Interviewer: The target is a nuclear transport factor 2 family protein from Hoeflea, perhaps one domain of it: MLDRWYTALFDVNRVAIADLLADDAVITLEDLGVTQTKAEFIEALDEWEEAVENANLAWQLEAGTESDATRASVLVCYQFPDNETMIREVFGFHDSKIVSSVQTAVGDSCENF
The starting binder is a nanobody: QVQLVETGGGLVQAGGSLRLSCVASGGSFSILAAGWFRQAPGKERDFVAGILRIGGRTYYQDSVKGRFTISRDNAKNTVYLQMNSLKPEDTAVYYCKATVLDLTEDRPVEDVWGRGTLVTVSS

Modelled complex:
Amino acid sequence: MLDRWYTALFDVNRVAIADLLADDAVITLEDLGVTQTKAEFIEALDEWEEAVENANLAWQLEAGTESDATRASVLVCYQFPDNETMIREVFGFHDSKIVSSVQTAVGDSCENF
Amino acid sequence: QVQLVETGGGLVQAGGSLRLSCVASGGSFSILAAGWFRQAPGKERDFVAGILRIGGRTYYQDSVKGRFTISRDNAKNTVYLQMNSLKPEDTAVYYCKATVLDLTEDRPVEDVWGRGTLVTVSS
């Protein structure tokens, strides 16, 4: 599921993104104290598409955490031409869909990724 | 050690515009996320607009969408809030917040708040 998710984000595959999100999914941007619905997340993909055009990403499970069919803690690092940003993303899953994502910025470099 | 200073508040008539600025200074740092929050008298502090380092993505409270625009200038360590079509219900103290990575050896991540700037919208 995680590989399909980040592949869909990188490709801006709206159909795959919508399929992976539960209808009641909640995405939390913890640094801003903001939540997004599925519809709001999908609407924001227009800005994302422009930003990701010349970018790369890589992800890995966060060391020392447990993951299973209901939960995963991920470190994802985004590489743009002029900056890098590392995010901790904690997923909740139900029925093979993402029901929650909590995102927290944790670094400005992918150096030790 | 990192400080945020807001400017641009004041008194404006309904339908008017203001531009708020938030300048970050103090040492060596990266801004990972920044936003504007507001607190009206007798209310809790509420999110207004935010901008992430990742992809420059922006987020808005529903009541300000289409009227307010957040932006940043990385060279100046400044975050802006352009406020158009102001309404009396926009009256509040506006605070800048940033999630900052301190570029010292330990590289801690901290939340920093400004002191706030008052915006008053008269009917």
């Amino acid at each position: 599921m995680l590989d399909r998710w980040y592949t869909a984000l990188f490709d801006v595959n709206r159909v795959a993104i919508a399929d992976l999100l539960a209808d009641d999914a909640v995405i939390t941007l913890e640094d801003l104290g903001v939540t997004q619905t599925k519809a709001e997340f999908i609407e924001a993909l227009d800005e994302w598409e422009e930003a990701v055009e010349n970018a790369n990403l890589a992800w890995q499970l966060e060391a020392g955490t447990e993951s299973d069919a209901t939960r995963a803690s991920v470190l994802v690092c985004y590489q743009f031409p002029d900056n890098e940003t590392m995010i901790r993303e904690v997923f909740g899953f139900h029925d093979s869909k993402i029901v929650s994502s909590v995102q927290t910025a944790v670094g400005d470099s992918c150096e030790n990724f | 050690q990192v400080q945020l200073v807001e400017t641009g508040g004041g008194l404006v008539q309904a339908g008017g515009s203001l531009r708020l600025s938030c300048v970050a200074s103090g040492g060596s740092f990266s801004i990972l996320a920044a936003g504007w929050f507001r607190q009206a008298p007798g209310k809790e502090r509420d999110f207004v607009a935010g901008i992430l380092r990742i992809g420059g993505r922006t987020y808005y409270q529903d009541s300000v969408k289409g009227r307010f625009t957040i932006s940043r200038d990385n060279a100046k360590n400044t975050v802006y809030l352009q406020m158009n079509s102001l309404k009396p219900e926009d009256t509040a103290v506006y605070y800048c917040k940033a999630t900052v990575l301190d570029l010292t050896e330990d590289r801690p991540v901290e939340d920093v708040w400004g002191r706030g700037t008052l915006v008053t919208v008269s009917s």
Where does it sit?

Designer: On a mostly apolar patch of strands and helices with acidic residues around it. Numbers simply count along each chain. In CDR2, the binder's I54 lies against target W48, Y78 and F80, Y59 covers target L29 and L32, and R57 rests on W48. Binder R53 hydrogen-bonds to T85 and to the backbone of E84, and also touches N83 and D108. In CDR3, T99 meets target D31, L101 meets G107 and D108, V109 meets V106, and R107 forms a salt bridge with D108. In CDR1, L32 touches target A105, V106 and D108. Nothing here is measured: the structures are predicted, and a computational model scores their interfaces to judge changes in binding. A mutant becomes the reference only if it is predicted to bind better.

Interviewer: The first mutant is G50P/I54L, both in CDR2. How does it do?

Designer: It is predicted to bind far worse, so the starting design remains the reference. G50 only grazes target L32, while I54 fills the W48, Y78 and F80 patch. The model finds no reliable placement for the mutant. Proline's rigidity may disturb the loop, but the two mutations aren't separated.

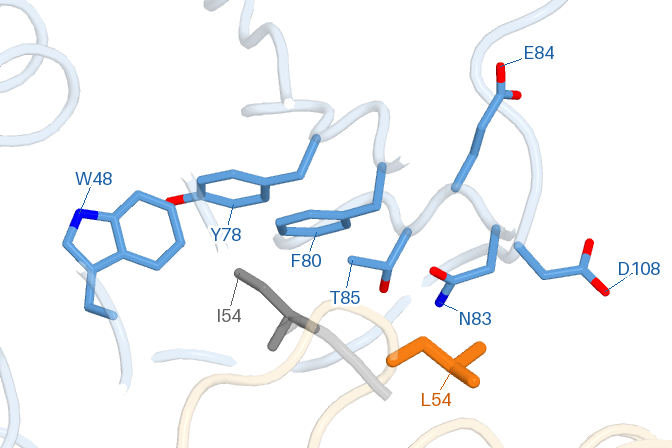
I54L, with the old side chain in gray, the new one in orange and target residues including W48, Y78 and F80 in blue. Each close-up shows one of several predicted models, with close polar atoms joined by dashes; the text counts only contacts that most of the models share.

Interviewer: Next, R57Y/T99K/L101P, one mutation in CDR2 and two in CDR3?

Designer: Far worse binding is predicted, and the reference stays. R57 loses its contact with target W48, T99 its contact with D31, and L101 its contacts with G107 and D108, because no dependable complex is predicted. A lysine near acidic D31 looks reasonable on charge, so the rigid proline may matter more, though the contacts can't settle it.

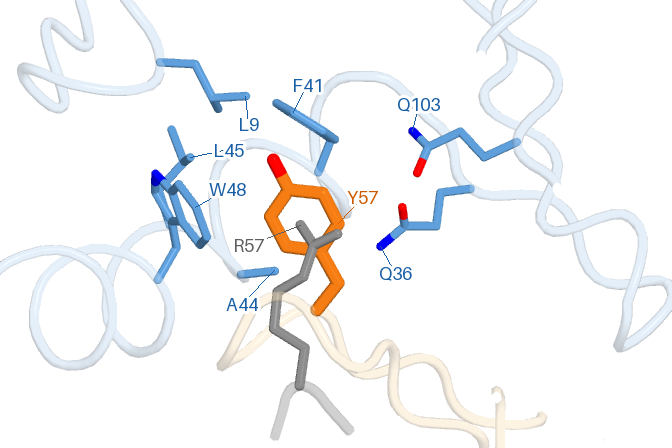
R57Y, drawn with target residues including A44, W48 and Q103.

Interviewer: What about Y59D alone, in CDR2?

Designer: The mutant is predicted to bind far worse. In the reference, Y59 lies over target L29 and L32; with aspartate, the model no longer settles on an interface. This is a single mutation, so the loss belongs to it. A likely reason is that a charged side chain suits two leucines poorly. The reference is unchanged.

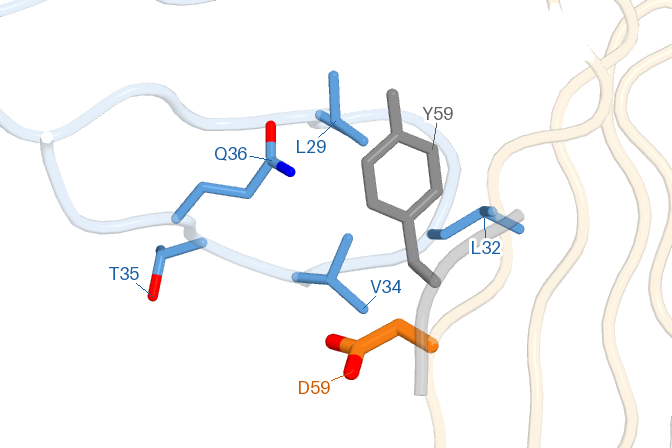
Y59D, drawn with target residues including L29, L32 and V34.

Interviewer: And V109F, a lone mutation in CDR3?

Designer: This one, too, is predicted to be a far weaker binder, and it is set aside. V109 touches target V106, and phenylalanine leaves no trusted arrangement in which to see a replacement contact. Both side chains are apolar, so size is the likelier problem.

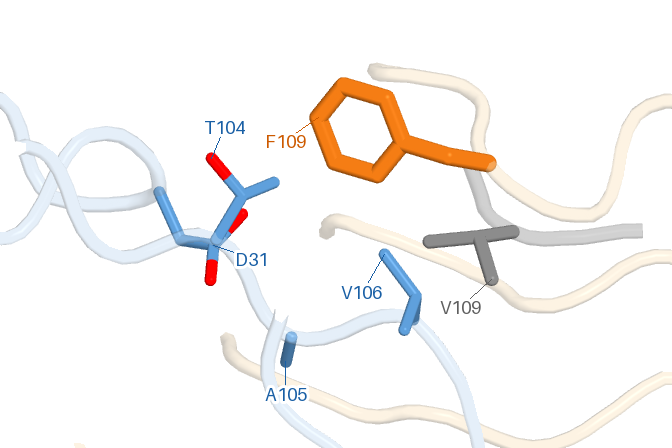
V109F, drawn with target residues including D31, A105 and V106.

Interviewer: R53N/Y59F/T99F changes two CDR2 positions and one in CDR3. What happens?

Designer: Predicted binding drops a long way, so the starting design is still the reference. R53 has the most to lose: its hydrogen bonds to T85 and the E84 backbone, plus contacts with N83 and D108. Asparagine is shorter and uncharged, which may not serve beside acidic residues. Y59F and T99F came along, however, so no single mutation can be blamed.

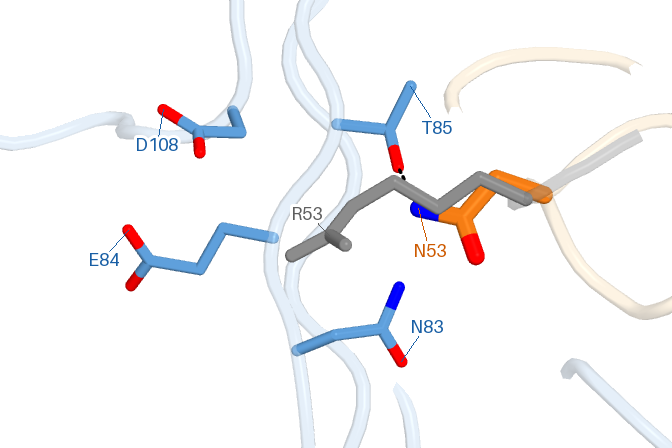
R53N, drawn with target residues N83, E84, T85 and D108.

Interviewer: Now L32K/Y59R/L103R, one mutation in each CDR?

Designer: It is predicted to bind far worse and isn't kept. The binder's L32 touches target A105, V106 and D108, Y59 covers target L29 and L32, and L103 only brushes D108. The model has no firm pose for the mutant. Acidic D108 might welcome a positive charge, but the leucines facing position 59 probably don't. The three effects can't be separated.

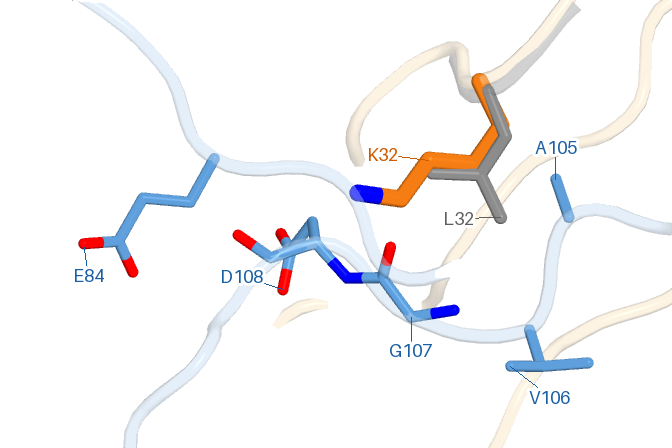
L32K, modelled onto the reference's pose, with target residues including A105, V106 and D108.

Interviewer: L52S/I54L/T99W: two CDR2 mutations and one in CDR3?

Designer: Again, the prediction is far worse binding, and the reference holds. L52 sits on target L32, I54 on the W48, Y78 and F80 patch, and T99 on D31. None of these contacts can be traced in the mutant, whose placement is unreliable. Serine is small and polar, a plausible mismatch for a leucine, but the blame is shared.

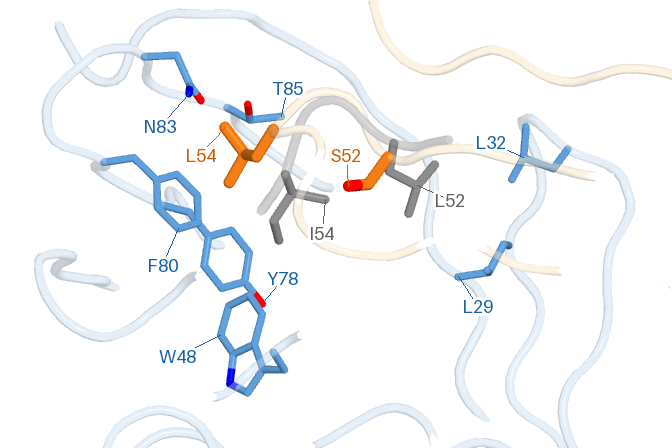
L52S and I54L, modelled onto the reference's pose, with target residues including L32, W48 and F80.

Interviewer: I54P on its own?

Designer: Far worse, by prediction, and here position 54 alone is responsible. Isoleucine touches target W48, Y78 and F80; with proline, the model loses confidence in the whole interface. Proline is apolar too, so its rigidity or different shape is the likelier cause. The reference stays put.

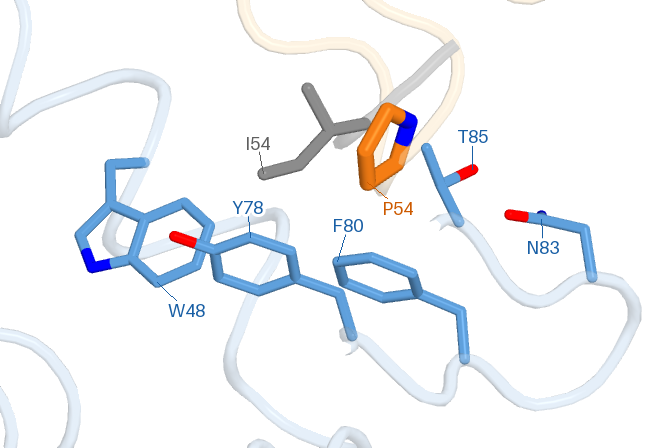
I54P, drawn with target residues including W48, Y78 and F80.

Interviewer: G50Y/R53N, both in CDR2?

Designer: The mutant is predicted to bind far worse and is dropped. G50 has only a faint contact with target L32, so tyrosine adds much bulk there, while R53N removes the arginine that bonds to T85 and the E84 backbone. Either could hurt, and with no settled pose the contacts don't say which does.

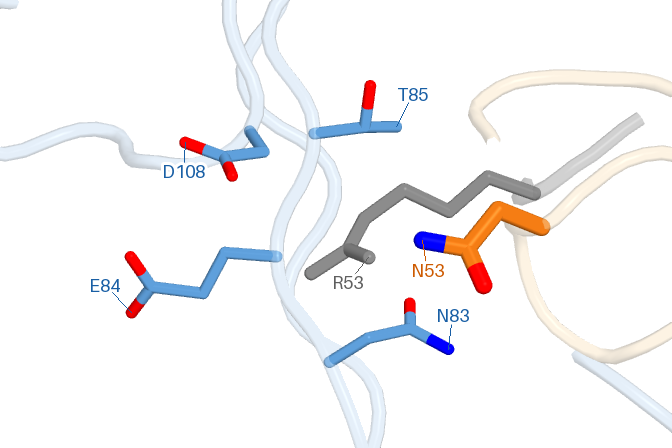
R53N in the G50Y/R53N mutant, drawn with target residues N83, E84, T85 and D108.

Interviewer: S30P/G35R/R53G, two in CDR1 and one in CDR2?

Designer: A large loss of binding is predicted, and the reference is kept. S30 hydrogen-bonds to target D108, G35 lightly touches L32, and R53 holds the N83 to T85 stretch. Glycine has no side chain to replace arginine's bonds, which probably contributes. The other two mutations may add to the damage.

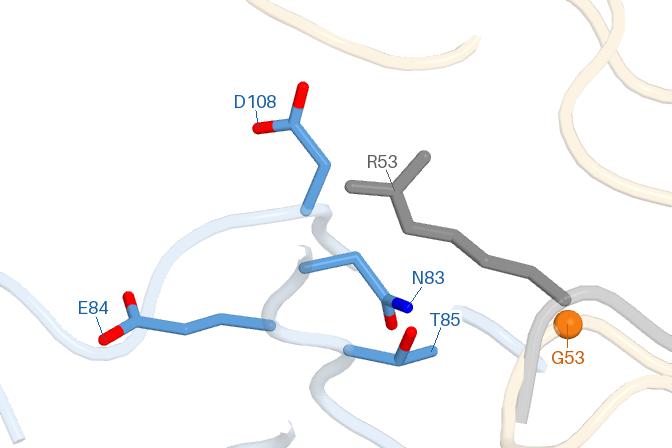
R53G, modelled onto the reference's pose, with target residues N83, E84, T85 and D108.

Interviewer: Y59F by itself, then?

Designer: It is predicted to bind better and becomes the new reference. Phenylalanine keeps the contacts with target L29 and L32 that tyrosine makes. The only chemical difference is the lost hydroxyl, so a less polar ring may simply suit these leucines better.

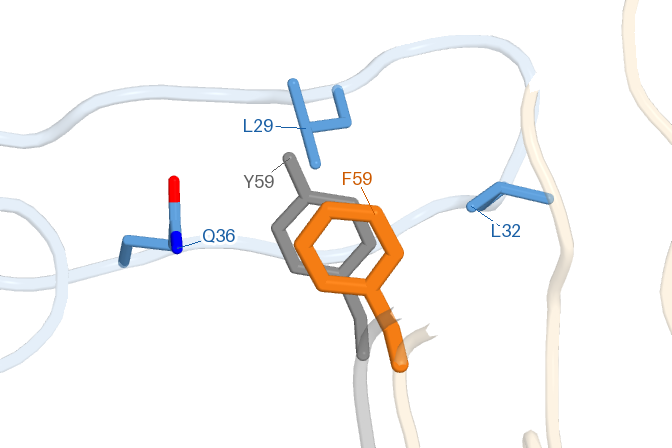
Y59F, drawn with target residues L29, L32 and Q36.

Interviewer: On that F59 reference, what does G55H/V109M do, with one mutation in CDR2 and one in CDR3?

Designer: Binding is predicted to be far worse, so the Y59F design remains the reference. G55 lies close to target A51 and F80 with little contact, and V109 touches V106. Both replacements are larger, and crowding is a fair guess, but the model offers no credible pose to confirm it.

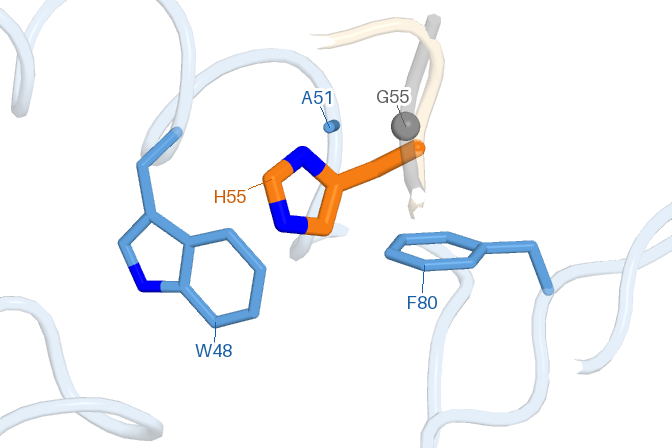
G55H, drawn with target residues W48, A51 and F80.

Interviewer: A33L/I51A/L101M, one mutation in each CDR?

Designer: The predicted result is much weaker binding, and nothing is carried forward. A33 touches target D31, I51 scarcely meets L32, and L101 contacts G107 and D108. A larger apolar side chain facing acidic D31 may be unhelpful, but no mutation is isolated and no interface is predicted with confidence.

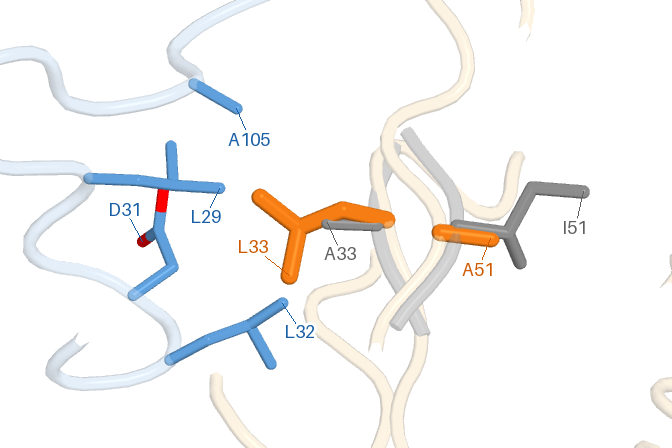
A33L and I51A, drawn with target residues including D31, L32 and A105.

Interviewer: F59W/L101M/L103I, one in CDR2 and two in CDR3?

Designer: This mutant is predicted to bind better and takes over as the reference. W59 keeps L29, gives up target L32 and reaches V34 and Q36. M101 still touches D108 but not G107, and I103 stays marginal. There are losses too: R53's bond to T85 and the salt bridge from R107 to D108. Wider apolar coverage by tryptophan may compensate, though the gain belongs to the trio.

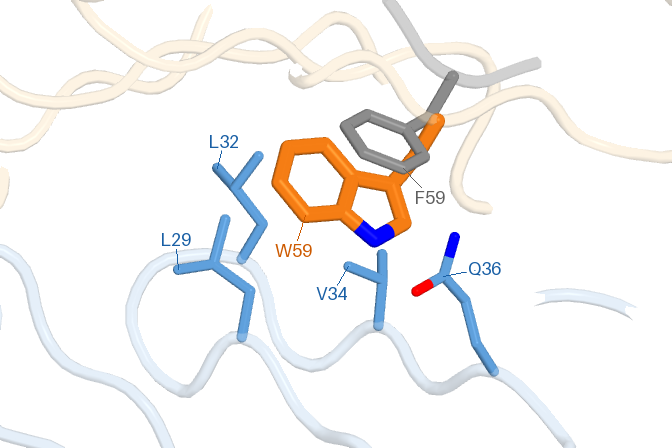
F59W, drawn with target residues L29, L32, V34 and Q36.

Interviewer: From there, R57M/M101E, in CDR2 and CDR3?

Designer: It is predicted to bind far worse, and the W59 design stays as the reference. R57 now touches target W48 and hydrogen-bonds to Q103, while M101 rests against D108. Glutamate would put a negative charge near negative D108, a plausible cause of trouble. R57M isn't tested separately here, and no reliable pose exists.

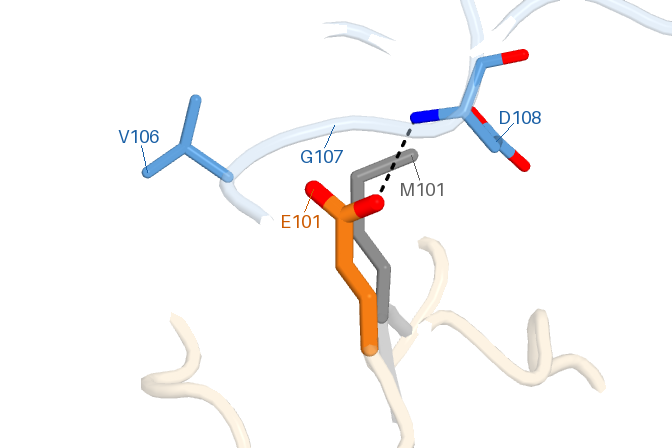
M101E, drawn with target residues V106, G107 and D108.

Interviewer: I54Y/G55I, neighbours in CDR2?

Designer: Far worse again, according to the model, though this time the interface can be read. Y54 gains N83 but loses Y78, while I55 gains firm contacts with target W48, Y78 and F80. Elsewhere, F47 lets go of target L32, R57 leaves W48, and the T58 backbone loses its hydrogen bond to E47. The bulkier pair may displace its surroundings. The reference doesn't change.

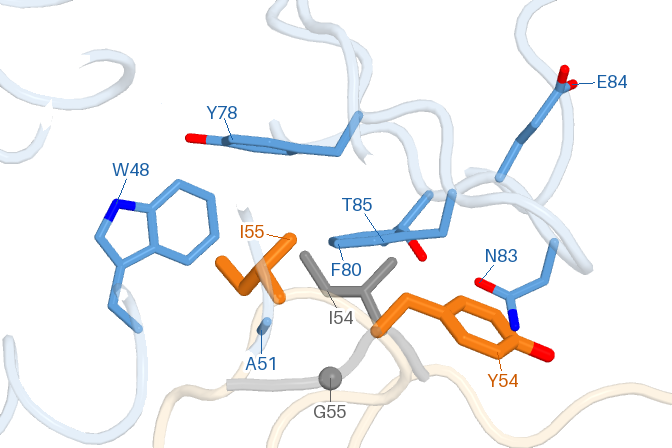
I54Y and G55I, drawn with target residues including W48, Y78, F80 and T85.

Interviewer: R57M/W59F, both in CDR2?

Designer: Better binding is predicted, and this mutant is the new reference. M57 gives up R57's hydrogen bond to Q103 but touches target A44 and E47 as well as W48. F59 regains target L32 while keeping L29 and Q36. L52 also returns to L32, R53 bonds to T85 again, and I54 reaches I87. A flexible apolar side chain probably suits W48 and A44, but the two mutations share the credit.

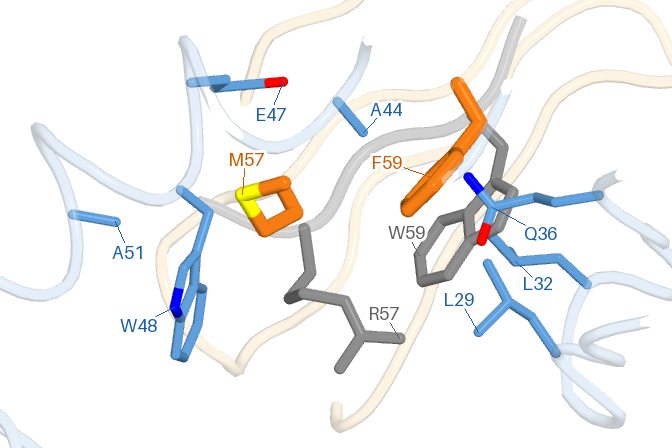
R57M and W59F, drawn with target residues including L29, L32, A44 and W48.

Interviewer: G35R/R53E/G55A, with one mutation in CDR1 and two in CDR2?

Designer: Predicted binding falls sharply, and the M57/F59 design is retained. R53 now bonds to T85 and to the backbones of E84 and D108. Glutamate reverses its charge beside two acidic residues, so repulsion is a reasonable suspicion. G35R and G55A also add size, and the model can't place the mutant well enough to divide the blame.

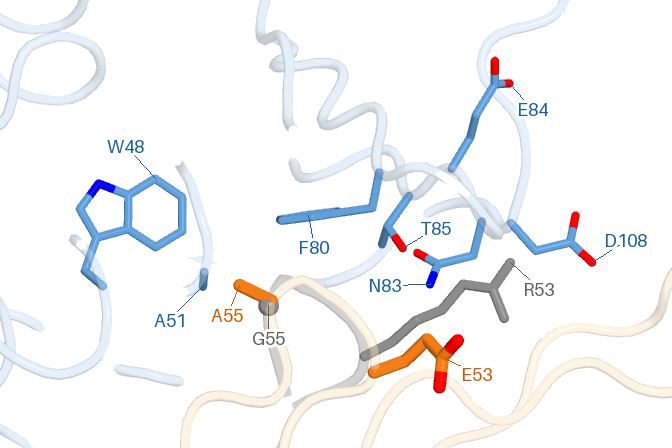
R53E and G55A, modelled onto the reference's pose, with target residues including F80, E84, T85 and D108.

Interviewer: And R53K/F59Y/M101L, two in CDR2 and one in CDR3?

Designer: It is predicted to bind worse, a plain loss rather than a drastic one, so the reference stands. K53 keeps only N83 and has none of arginine's hydrogen bonds. Y59 loses Q36, L101 loses G107, and the binder's L32 loses D108, while I54 gains W48. Keeping the positive charge evidently doesn't preserve arginine's contacts, though all three mutations may contribute.

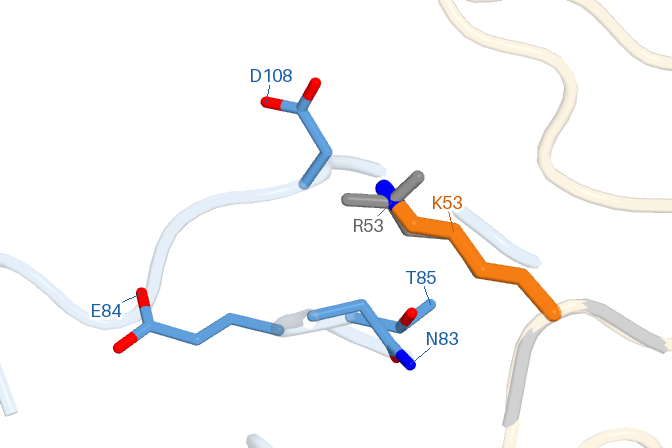
R53K, drawn with target residues N83, E84, T85 and D108.

Interviewer: Which design comes out best overall?

Designer: The R57M/W59F mutant. Relative to the start it carries R57M, Y59F, L101M and L103I, and it is predicted to bind far better, with a confident interface: QVQLVETGGGLVQAGGSLRLSCVASGGSFSILAAGWFRQAPGKERDFVAGILRIGGMTFYQDSVKGRFTISRDNAKNTVYLQMNSLKPEDTAVYYCKATVMDITEDRPVEDVWGRGTLVTVSS

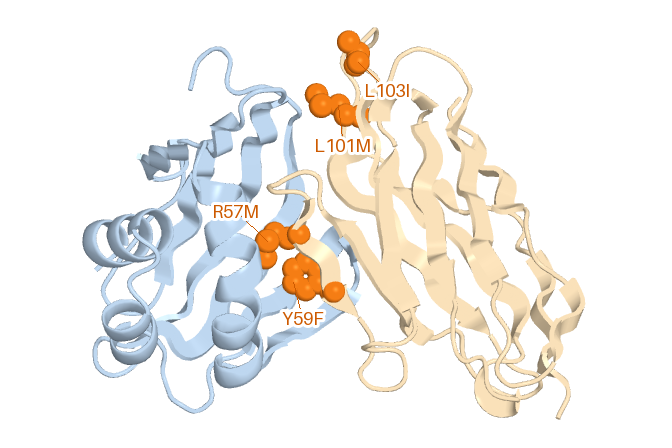
The whole complex, with the target in pale blue, the binder in pale orange and the side chains that differ from the start as orange spheres.

Interviewer: So what does this target want from a binder?

Designer: The predictions favor an apolar CDR2 framed by well-placed polar contacts. Position 59 wants an aromatic ring over target L29 and L32: phenylalanine alone improves on tyrosine, tryptophan appears in one improved mutant, and aspartate alone is very damaging. Position 54 favors isoleucine against Y78 and F80; proline alone fails badly there, while leucine and tyrosine fail only in company. Methionine at 57 suits A44, E47 and W48 in the best design, but its share of the gain is unproven.

Position 53 favors arginine, for its bonds to T85 and the backbones of E84 and D108. Asparagine, glycine, glutamate and lysine all appear in weaker mutants, though never alone. In CDR3, valine at 109 suits V106, and phenylalanine there is clearly unfavorable. Methionine at 101 is compatible with G107 and D108, but it appears in both better and worse mutants.

The predictions advise against a negative charge at 59, and they give reason for caution about one near D108 or E84. Proline at 54 is best avoided, and replacing the glycines at 35, 50 and 55 looks risky, although none of those is tested alone.